Target, a DUF3343 domain-containing protein from Eubacteriales: MSQYALLICRSQTEAIGLRRHLGQMGVPGEVARPPRHERTESCGWAVRVGASQADEAVRRLRQLGLSPCRVMPDEGGGA

Starting antibody Fv, numbered sequentially along each chain: VH: QVQLVQSGAEVKKPGASVKVSCKAFGYTFNSDYIHWVRQAPGQGLEWVGWIHPKIGFTNYAQKFQGRVTMTRDTSISTAYMELSRLRSDDTAVYYCARDDAYDPENNIWGQGTMVTVSS VL: DIQMTQSPSSVSASVGDRVTIACRASESLEDDLNWYQQRPGKAPQLLIYAVSKLASGVPSRFSGSGSGTDFTLTINSLQPEDFATYYCQQGLAAPFTFGGGTKLEIK

All structures and changes in binding described here are computed predictions, and none has been measured in an experiment.

## Variant 1

Heavy-chain Y102->L + light-chain L92->Y gives stronger predicted binding than the starting design and becomes the best design so far. Light-chain Y92 rests against target P28, as leucine does, and adds a hydrogen bond to the target G29 backbone. Heavy-chain L102 gives up tyrosine's packing against target G17 and H21, only grazing G17 and R20. Light-chain E30 also settles against target E30. The new hydrogen bond may help, but either substitution could account for the gain.

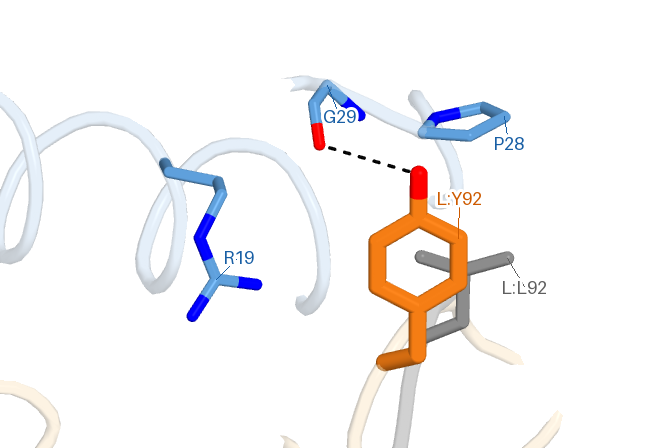
Light-chain L92->Y near target R19, P28 and G29, with the old side chain gray, the new one orange and target residues blue. Each close-up shows one of several predicted models, with close polar atoms joined by dashes; the discussion ignores those that don't recur across predictions.

## Variant 2

With heavy-chain Y33->F + light-chain Y92->L, predicted binding is much weaker than for the best design so far. The substitutions remove the hydroxyls available for hydrogen bonds to target H21 and the G29 backbone, respectively. The antibody cannot be placed reliably on the target, so the new contacts are unknown.

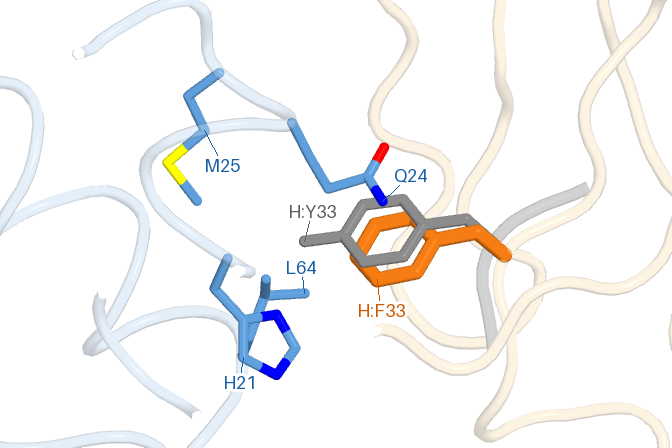
Heavy-chain Y33->F, laid onto the earlier design's pose, with target H21, Q24, M25 and L64.

## Variant 3

Heavy-chain L102->Q + light-chain Y92->E makes predicted binding far weaker. Glutamine replaces a leucine with little target contact, while glutamate replaces the ring against target P28 with a negative charge. That charge may suit a proline surface poorly, though no dependable complex emerges to support the idea.

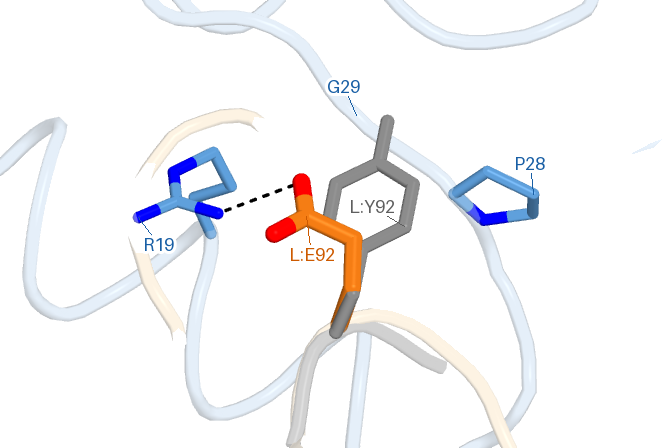
Light-chain Y92->E beside target R19, P28 and G29.

## Variant 4

For heavy-chain K54->T + heavy-chain P104->W, predicted binding is much weaker. In the best design so far, K54 hydrogen-bonds to the target L64 backbone and P104 lies against target R20. Threonine may be too short for that bond, and tryptophan could crowd or reshape CDR-H3. The variant's placement is too uncertain to tell.

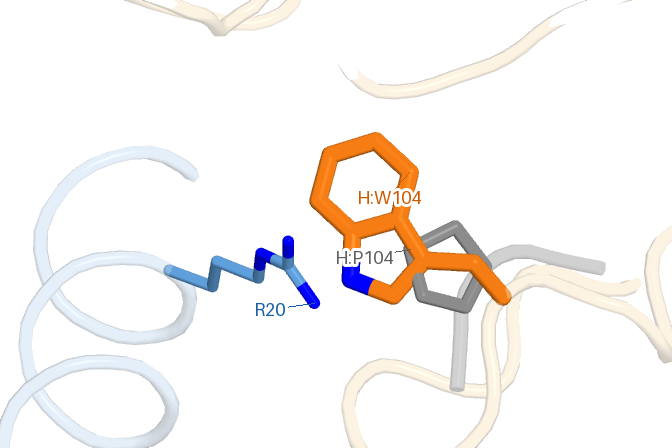
Heavy-chain P104->W, overlaid on the earlier design's pose, with target R20.

## Variant 5

Light-chain G91->F alone leaves predicted binding far weaker. This CDR-L3 glycine has no consistent target contact, so a lost interaction does not explain the result, and the variant has no trustworthy bound structure. The position may lack room for a ring, or the loop may need glycine's backbone freedom.

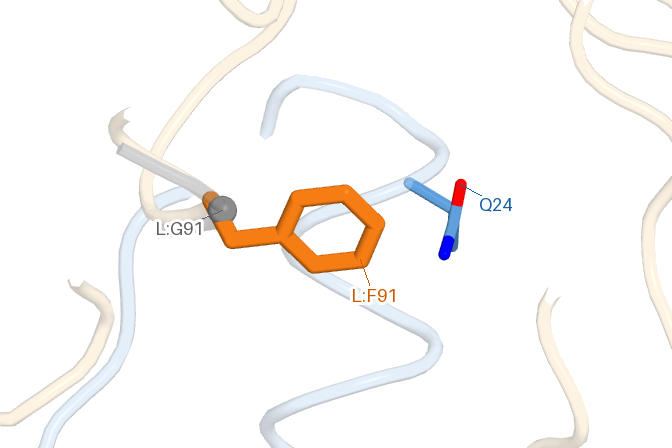
Light-chain G91->F, placed on the earlier design's pose, with target Q24.

## Variant 6

After heavy-chain I55->F + light-chain Y92->F, predicted binding is much weaker. The first substitution puts a larger ring where isoleucine meets target Q63. The second keeps a ring at the position facing target P28, but without a hydroxyl to offer the G29 backbone. Crowding or the missing hydroxyl could be responsible, as the model does not settle on a binding arrangement.

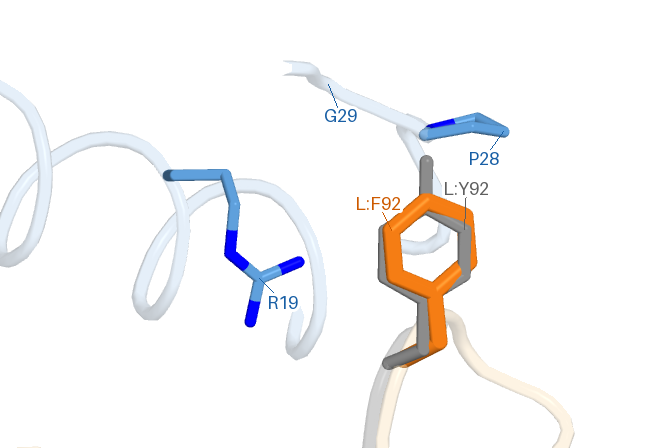
Light-chain Y92->F near target R19, P28 and G29.

## Variant 7

Heavy-chain L102->F + light-chain Y92->N yields far weaker predicted binding. Phenylalanine returns a ring to the CDR-H3 position near target G17 and R20. Asparagine can form hydrogen bonds, but is probably too short to cover target P28 and reach G29 as tyrosine does. Neither new residue's contacts can be assigned with confidence.

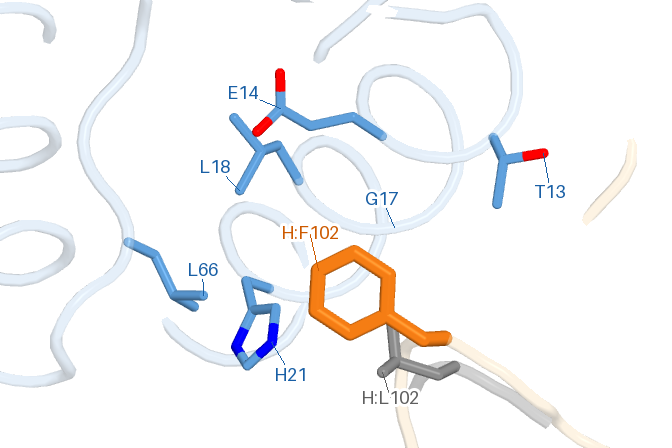
Heavy-chain L102->F with target T13, E14, G17, L18, H21 and L66.

## Variant 8

With heavy-chain H35->A + heavy-chain A101->G, predicted binding becomes much weaker. Both substitutions trim side chains: the histidine that hydrogen-bonds to target Q24 and the methyl group that touches target H21. Glycine may also loosen CDR-H3. These are plausible costs, but the modelled complex is unreliable and their shares are unknown.

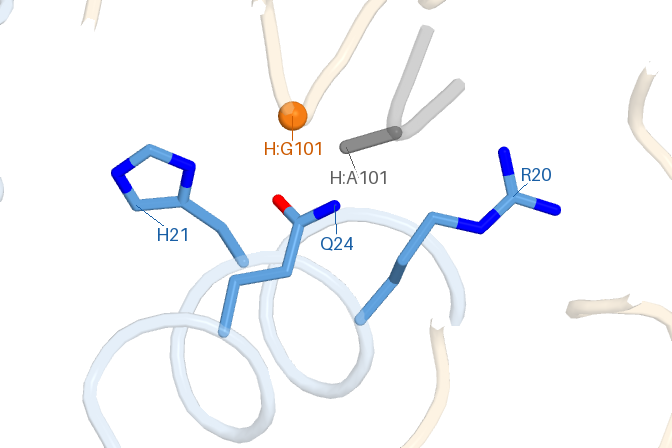
Heavy-chain A101->G beside target R20, H21 and Q24.

## Variant 9

The pair heavy-chain Y33->K + light-chain Y92->P has far weaker predicted binding. It removes the ring covering target H21 and Q24 and the ring against target P28, along with both hydroxyls. No clear docking geometry results. Flexible, charged lysine is probably a poor stand-in for a flat ring, and proline may distort CDR-L3.

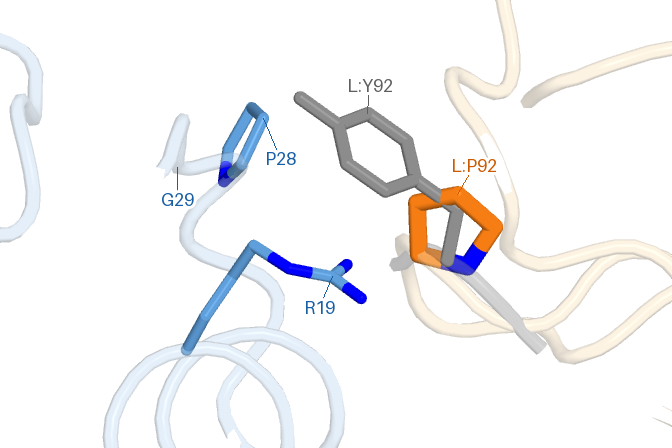
Light-chain Y92->P, superimposed on the earlier design's pose, with target R19, P28 and G29.

## Variant 10

Heavy-chain I55->V + heavy-chain F57->L makes predicted binding much stronger than in variant 1, and this is now the best design so far. In CDR-H2, V55 keeps the contact with target Q63, while L57 stays against target R60 and L64 but lets go of Q63. Elsewhere, heavy-chain L102 closes onto target G17, and light-chain E30 leaves target E30.

These small shifts do not explain so large a gain. Smaller hydrophobic side chains may let the loop sit more comfortably against the target helix, though neither substitution is tested alone.

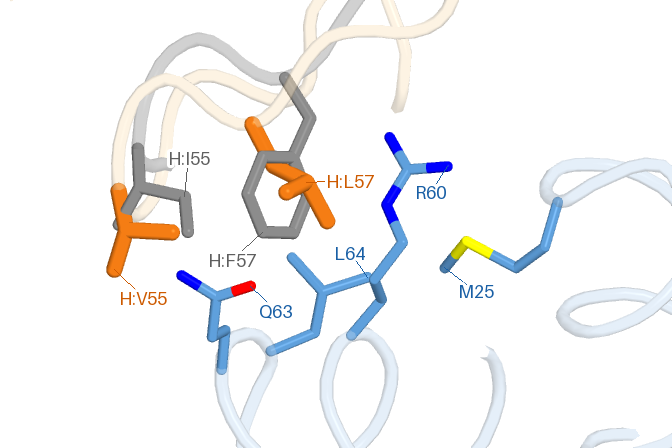
Heavy-chain I55->V + heavy-chain F57->L with target M25, R60, Q63 and L64.

## Variant 11

Heavy-chain L102->I + light-chain Y92->L leaves predicted binding about the same, so variant 10 remains the best design so far. Heavy-chain I102 trades the target G17 contact for a hydrogen bond from its own backbone to target R20, which loses its packing with heavy-chain P104. Light-chain L92 still meets target P28 but has no bond to G29. That bond appears dispensable here, or the new one compensates.

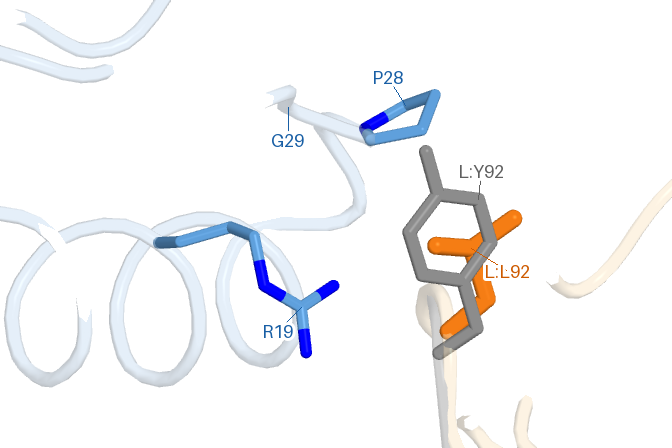
Light-chain Y92->L near target R19, P28 and G29.

## Variant 12

With light-chain A93->Y, predicted binding is stronger, giving a new best design so far. Alanine only brushes target G23, G26 and P28, whereas tyrosine lies firmly against them. Heavy-chain L57 also gains contact with target M25. As the sole substitution, the tyrosine earns the credit. Glycines leave the backbone exposed where the target helix turns into a loop, and with the proline they probably offer a good surface for a broad ring.

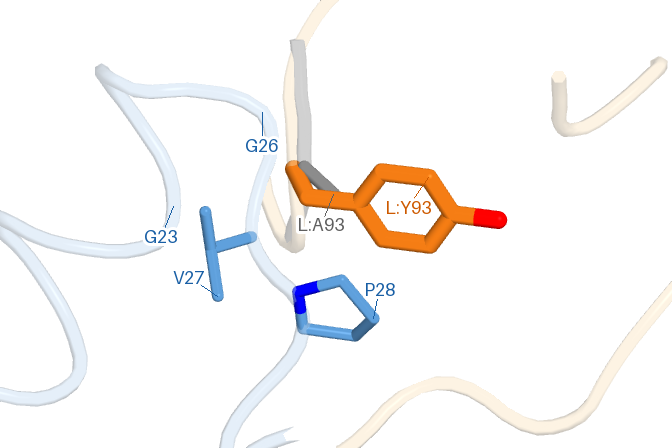
Light-chain A93->Y with target G23, G26, V27 and P28.

## Variant 13

Heavy-chain Y33->F + light-chain A94->K results in weaker predicted binding than variant 12. Heavy-chain F33 still covers target H21 and Q24 but cannot hydrogen-bond to H21. Light-chain K94 keeps the backbone-to-backbone bond with target G23 and adds contact with Q24 and G26.

Target R20 gains a salt bridge to heavy-chain D99 and hydrogen bonds to the heavy-chain D100 and A101 backbones. However, heavy-chain H35 and K54 lose their bonds to target Q24 and L64, and heavy-chain L57 leaves target M25. The losses seem to outweigh the gains.

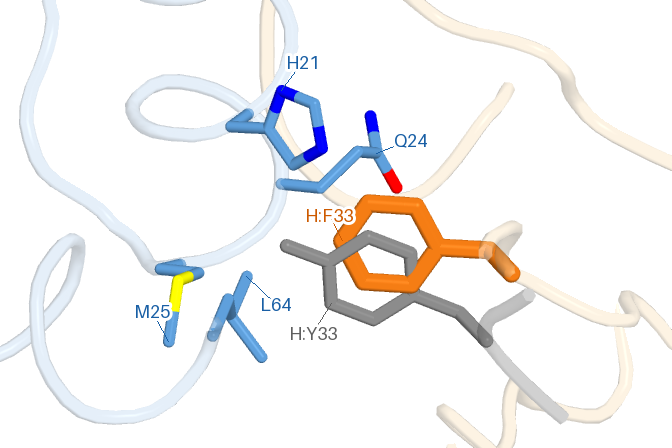
Heavy-chain Y33->F beside target H21, Q24, M25 and L64.

## Variant 14

For heavy-chain Y33->V + heavy-chain L102->R, predicted binding is far weaker. Valine lacks the ring and hydroxyl that engage target H21 and Q24. Arginine replaces the leucine against target G17 and may be repelled by nearby target R20. Both explanations are tentative because the antibody's position is poorly defined.

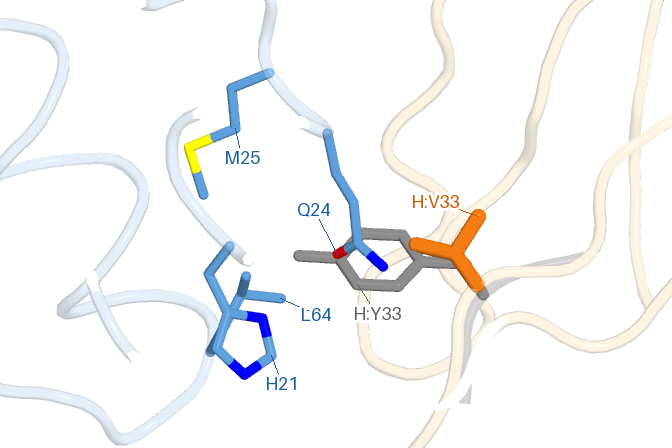
Heavy-chain Y33->V near target H21, Q24, M25 and L64.

## Variant 15

After heavy-chain N59->Q + heavy-chain L102->T, predicted binding is essentially unchanged, and the pair is not kept. Where asparagine bonds to the target Q24 backbone, the longer glutamine touches target M25 and hydrogen-bonds to its backbone and to target R60. Threonine loses target G17 and only skims R20. Heavy-chain W50 also loses a hydrogen bond to target Q24, and heavy-chain L57 parts from target M25, so the changes may cancel.

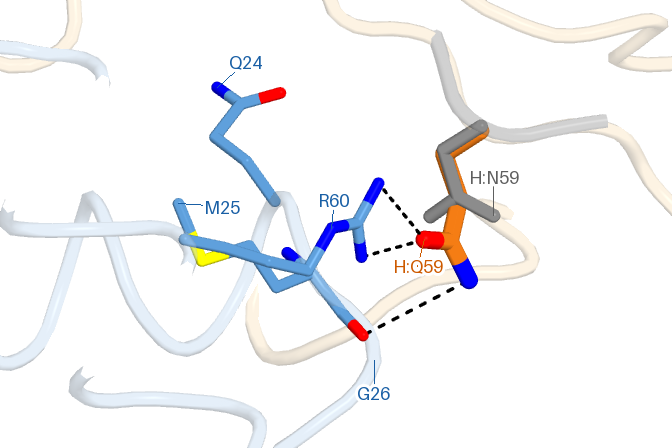
Heavy-chain N59->Q with target Q24, M25, G26 and R60.

## Variant 16

Heavy-chain L102->V + light-chain Y93->N gives weaker predicted binding. Light-chain N93 keeps target G26 and P28 and bonds to the V27 backbone, but no longer covers G23. Heavy-chain V102 leaves target G17 for faint contact with R20 and H21, and heavy-chain L57 loses target M25. The new hydrogen bond and a salt bridge from light-chain D32 to target R20 apparently do not repay the lost packing.

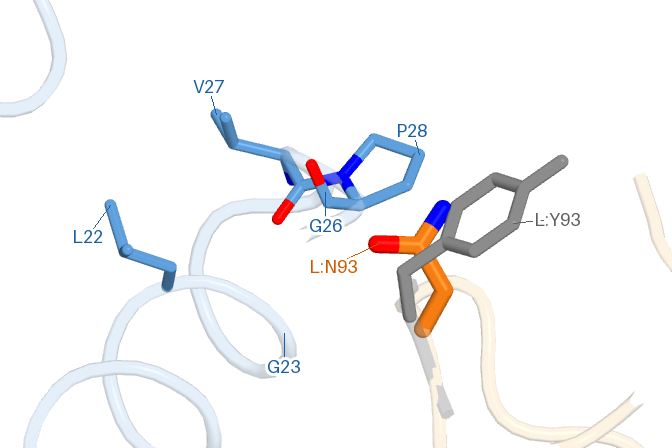
Light-chain Y93->N near target L22, G23, G26, V27 and P28.

## Variant 17

With heavy-chain Y33->T + heavy-chain D99->L, predicted binding is much weaker. Threonine hydrogen-bonds to target Q24 but gives up tyrosine's packing and its bond to target H21. Leucine hardly reaches target Q24 and cannot replace aspartate's hydrogen bond. Heavy-chain H35 and W50 also lose bonds to that glutamine, and heavy-chain K54 stops resting against target L64. Disruption of the polar network around target Q24 is a likely cause.

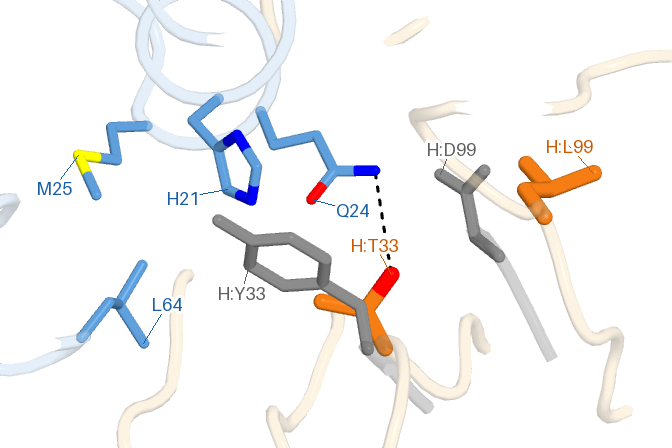
Heavy-chain Y33->T + heavy-chain D99->L with target H21, Q24, M25 and L64.

## Variant 18

Heavy-chain L57->H + light-chain Y93->I makes predicted binding weaker. Histidine keeps target R60 and touches and hydrogen-bonds to Q63, but abandons the hydrophobic M25 and L64. Isoleucine meets target G26, V27 and P28 while uncovering G23. Heavy-chain W50 loses target M25, and light-chain D31 loses its salt bridge to target R19.

Target R20 gains bonds to the heavy-chain A101 backbone and light-chain D32, while light-chain E30 approaches the like-charged target E30. Poorer hydrophobic packing and charge repulsion may both contribute.

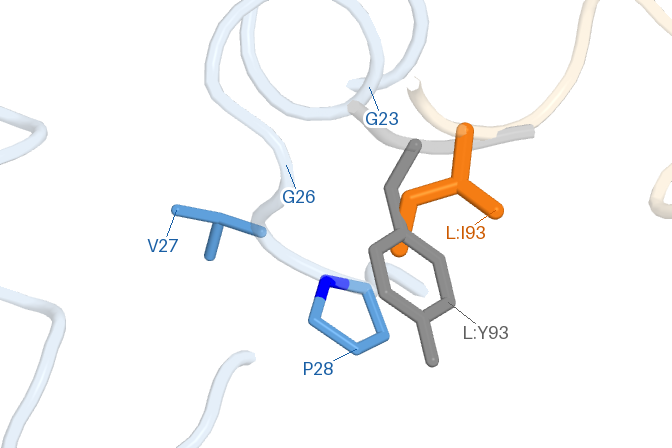
Light-chain Y93->I beside target G23, G26, V27 and P28.

## Final design

Variant 12 is the best overall, with a confidently modelled interface and much stronger predicted binding than the start. It carries heavy-chain I55->V + F57->L + Y102->L and light-chain L92->Y + A93->Y.

Final sequence: VH: QVQLVQSGAEVKKPGASVKVSCKAFGYTFNSDYIHWVRQAPGQGLEWVGWIHPKVGLTNYAQKFQGRVTMTRDTSISTAYMELSRLRSDDTAVYYCARDDALDPENNIWGQGTMVTVSS VL: DIQMTQSPSSVSASVGDRVTIACRASESLEDDLNWYQQRPGKAPQLLIYAVSKLASGVPSRFSGSGSGTDFTLTINSLQPEDFATYYCQQGYYAPFTFGGGTKLEIK

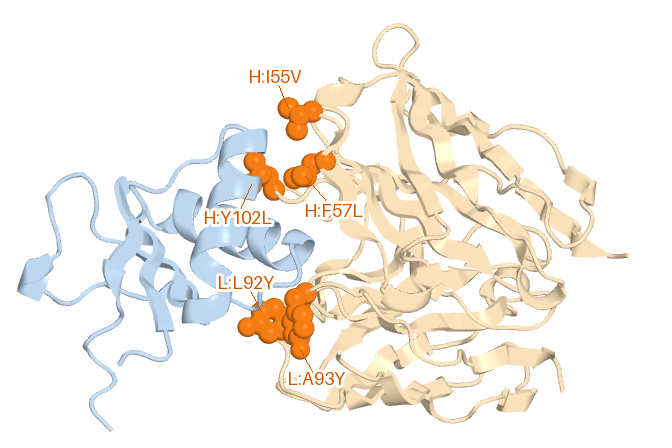
The whole final complex, with the target pale blue, the binder pale orange and side chains that differ from the start as orange spheres.

## What the predictions favor

At the center, the predictions favor hydrogen-bonding partners for target Q24: heavy-chain H35, W50 and D99, with N59 at its backbone. Heavy-chain Y33 covers target H21 and Q24 and bonds to H21. Every variant replacing this tyrosine has weaker predicted binding, although each carries a second substitution.

Against target M25, R60, Q63 and L64, modest aliphatic side chains are favored at heavy-chain 55 and 57, with valine and leucine tested together. Across target G23, G26 and P28, a broad ring at light-chain 93 has the clearest individual support. Tyrosine suits light-chain 92, though leucine is tolerated in one pairing. Acidic light-chain D31 and D32 complement target R19. Heavy-chain 102 appears more permissive, accepting leucine, isoleucine or threonine in particular combinations.

The predictions argue against a bulky ring at light-chain 91, stripping polar partners from target Q24, and giving up close packing for extra hydrogen bonds or salt bridges.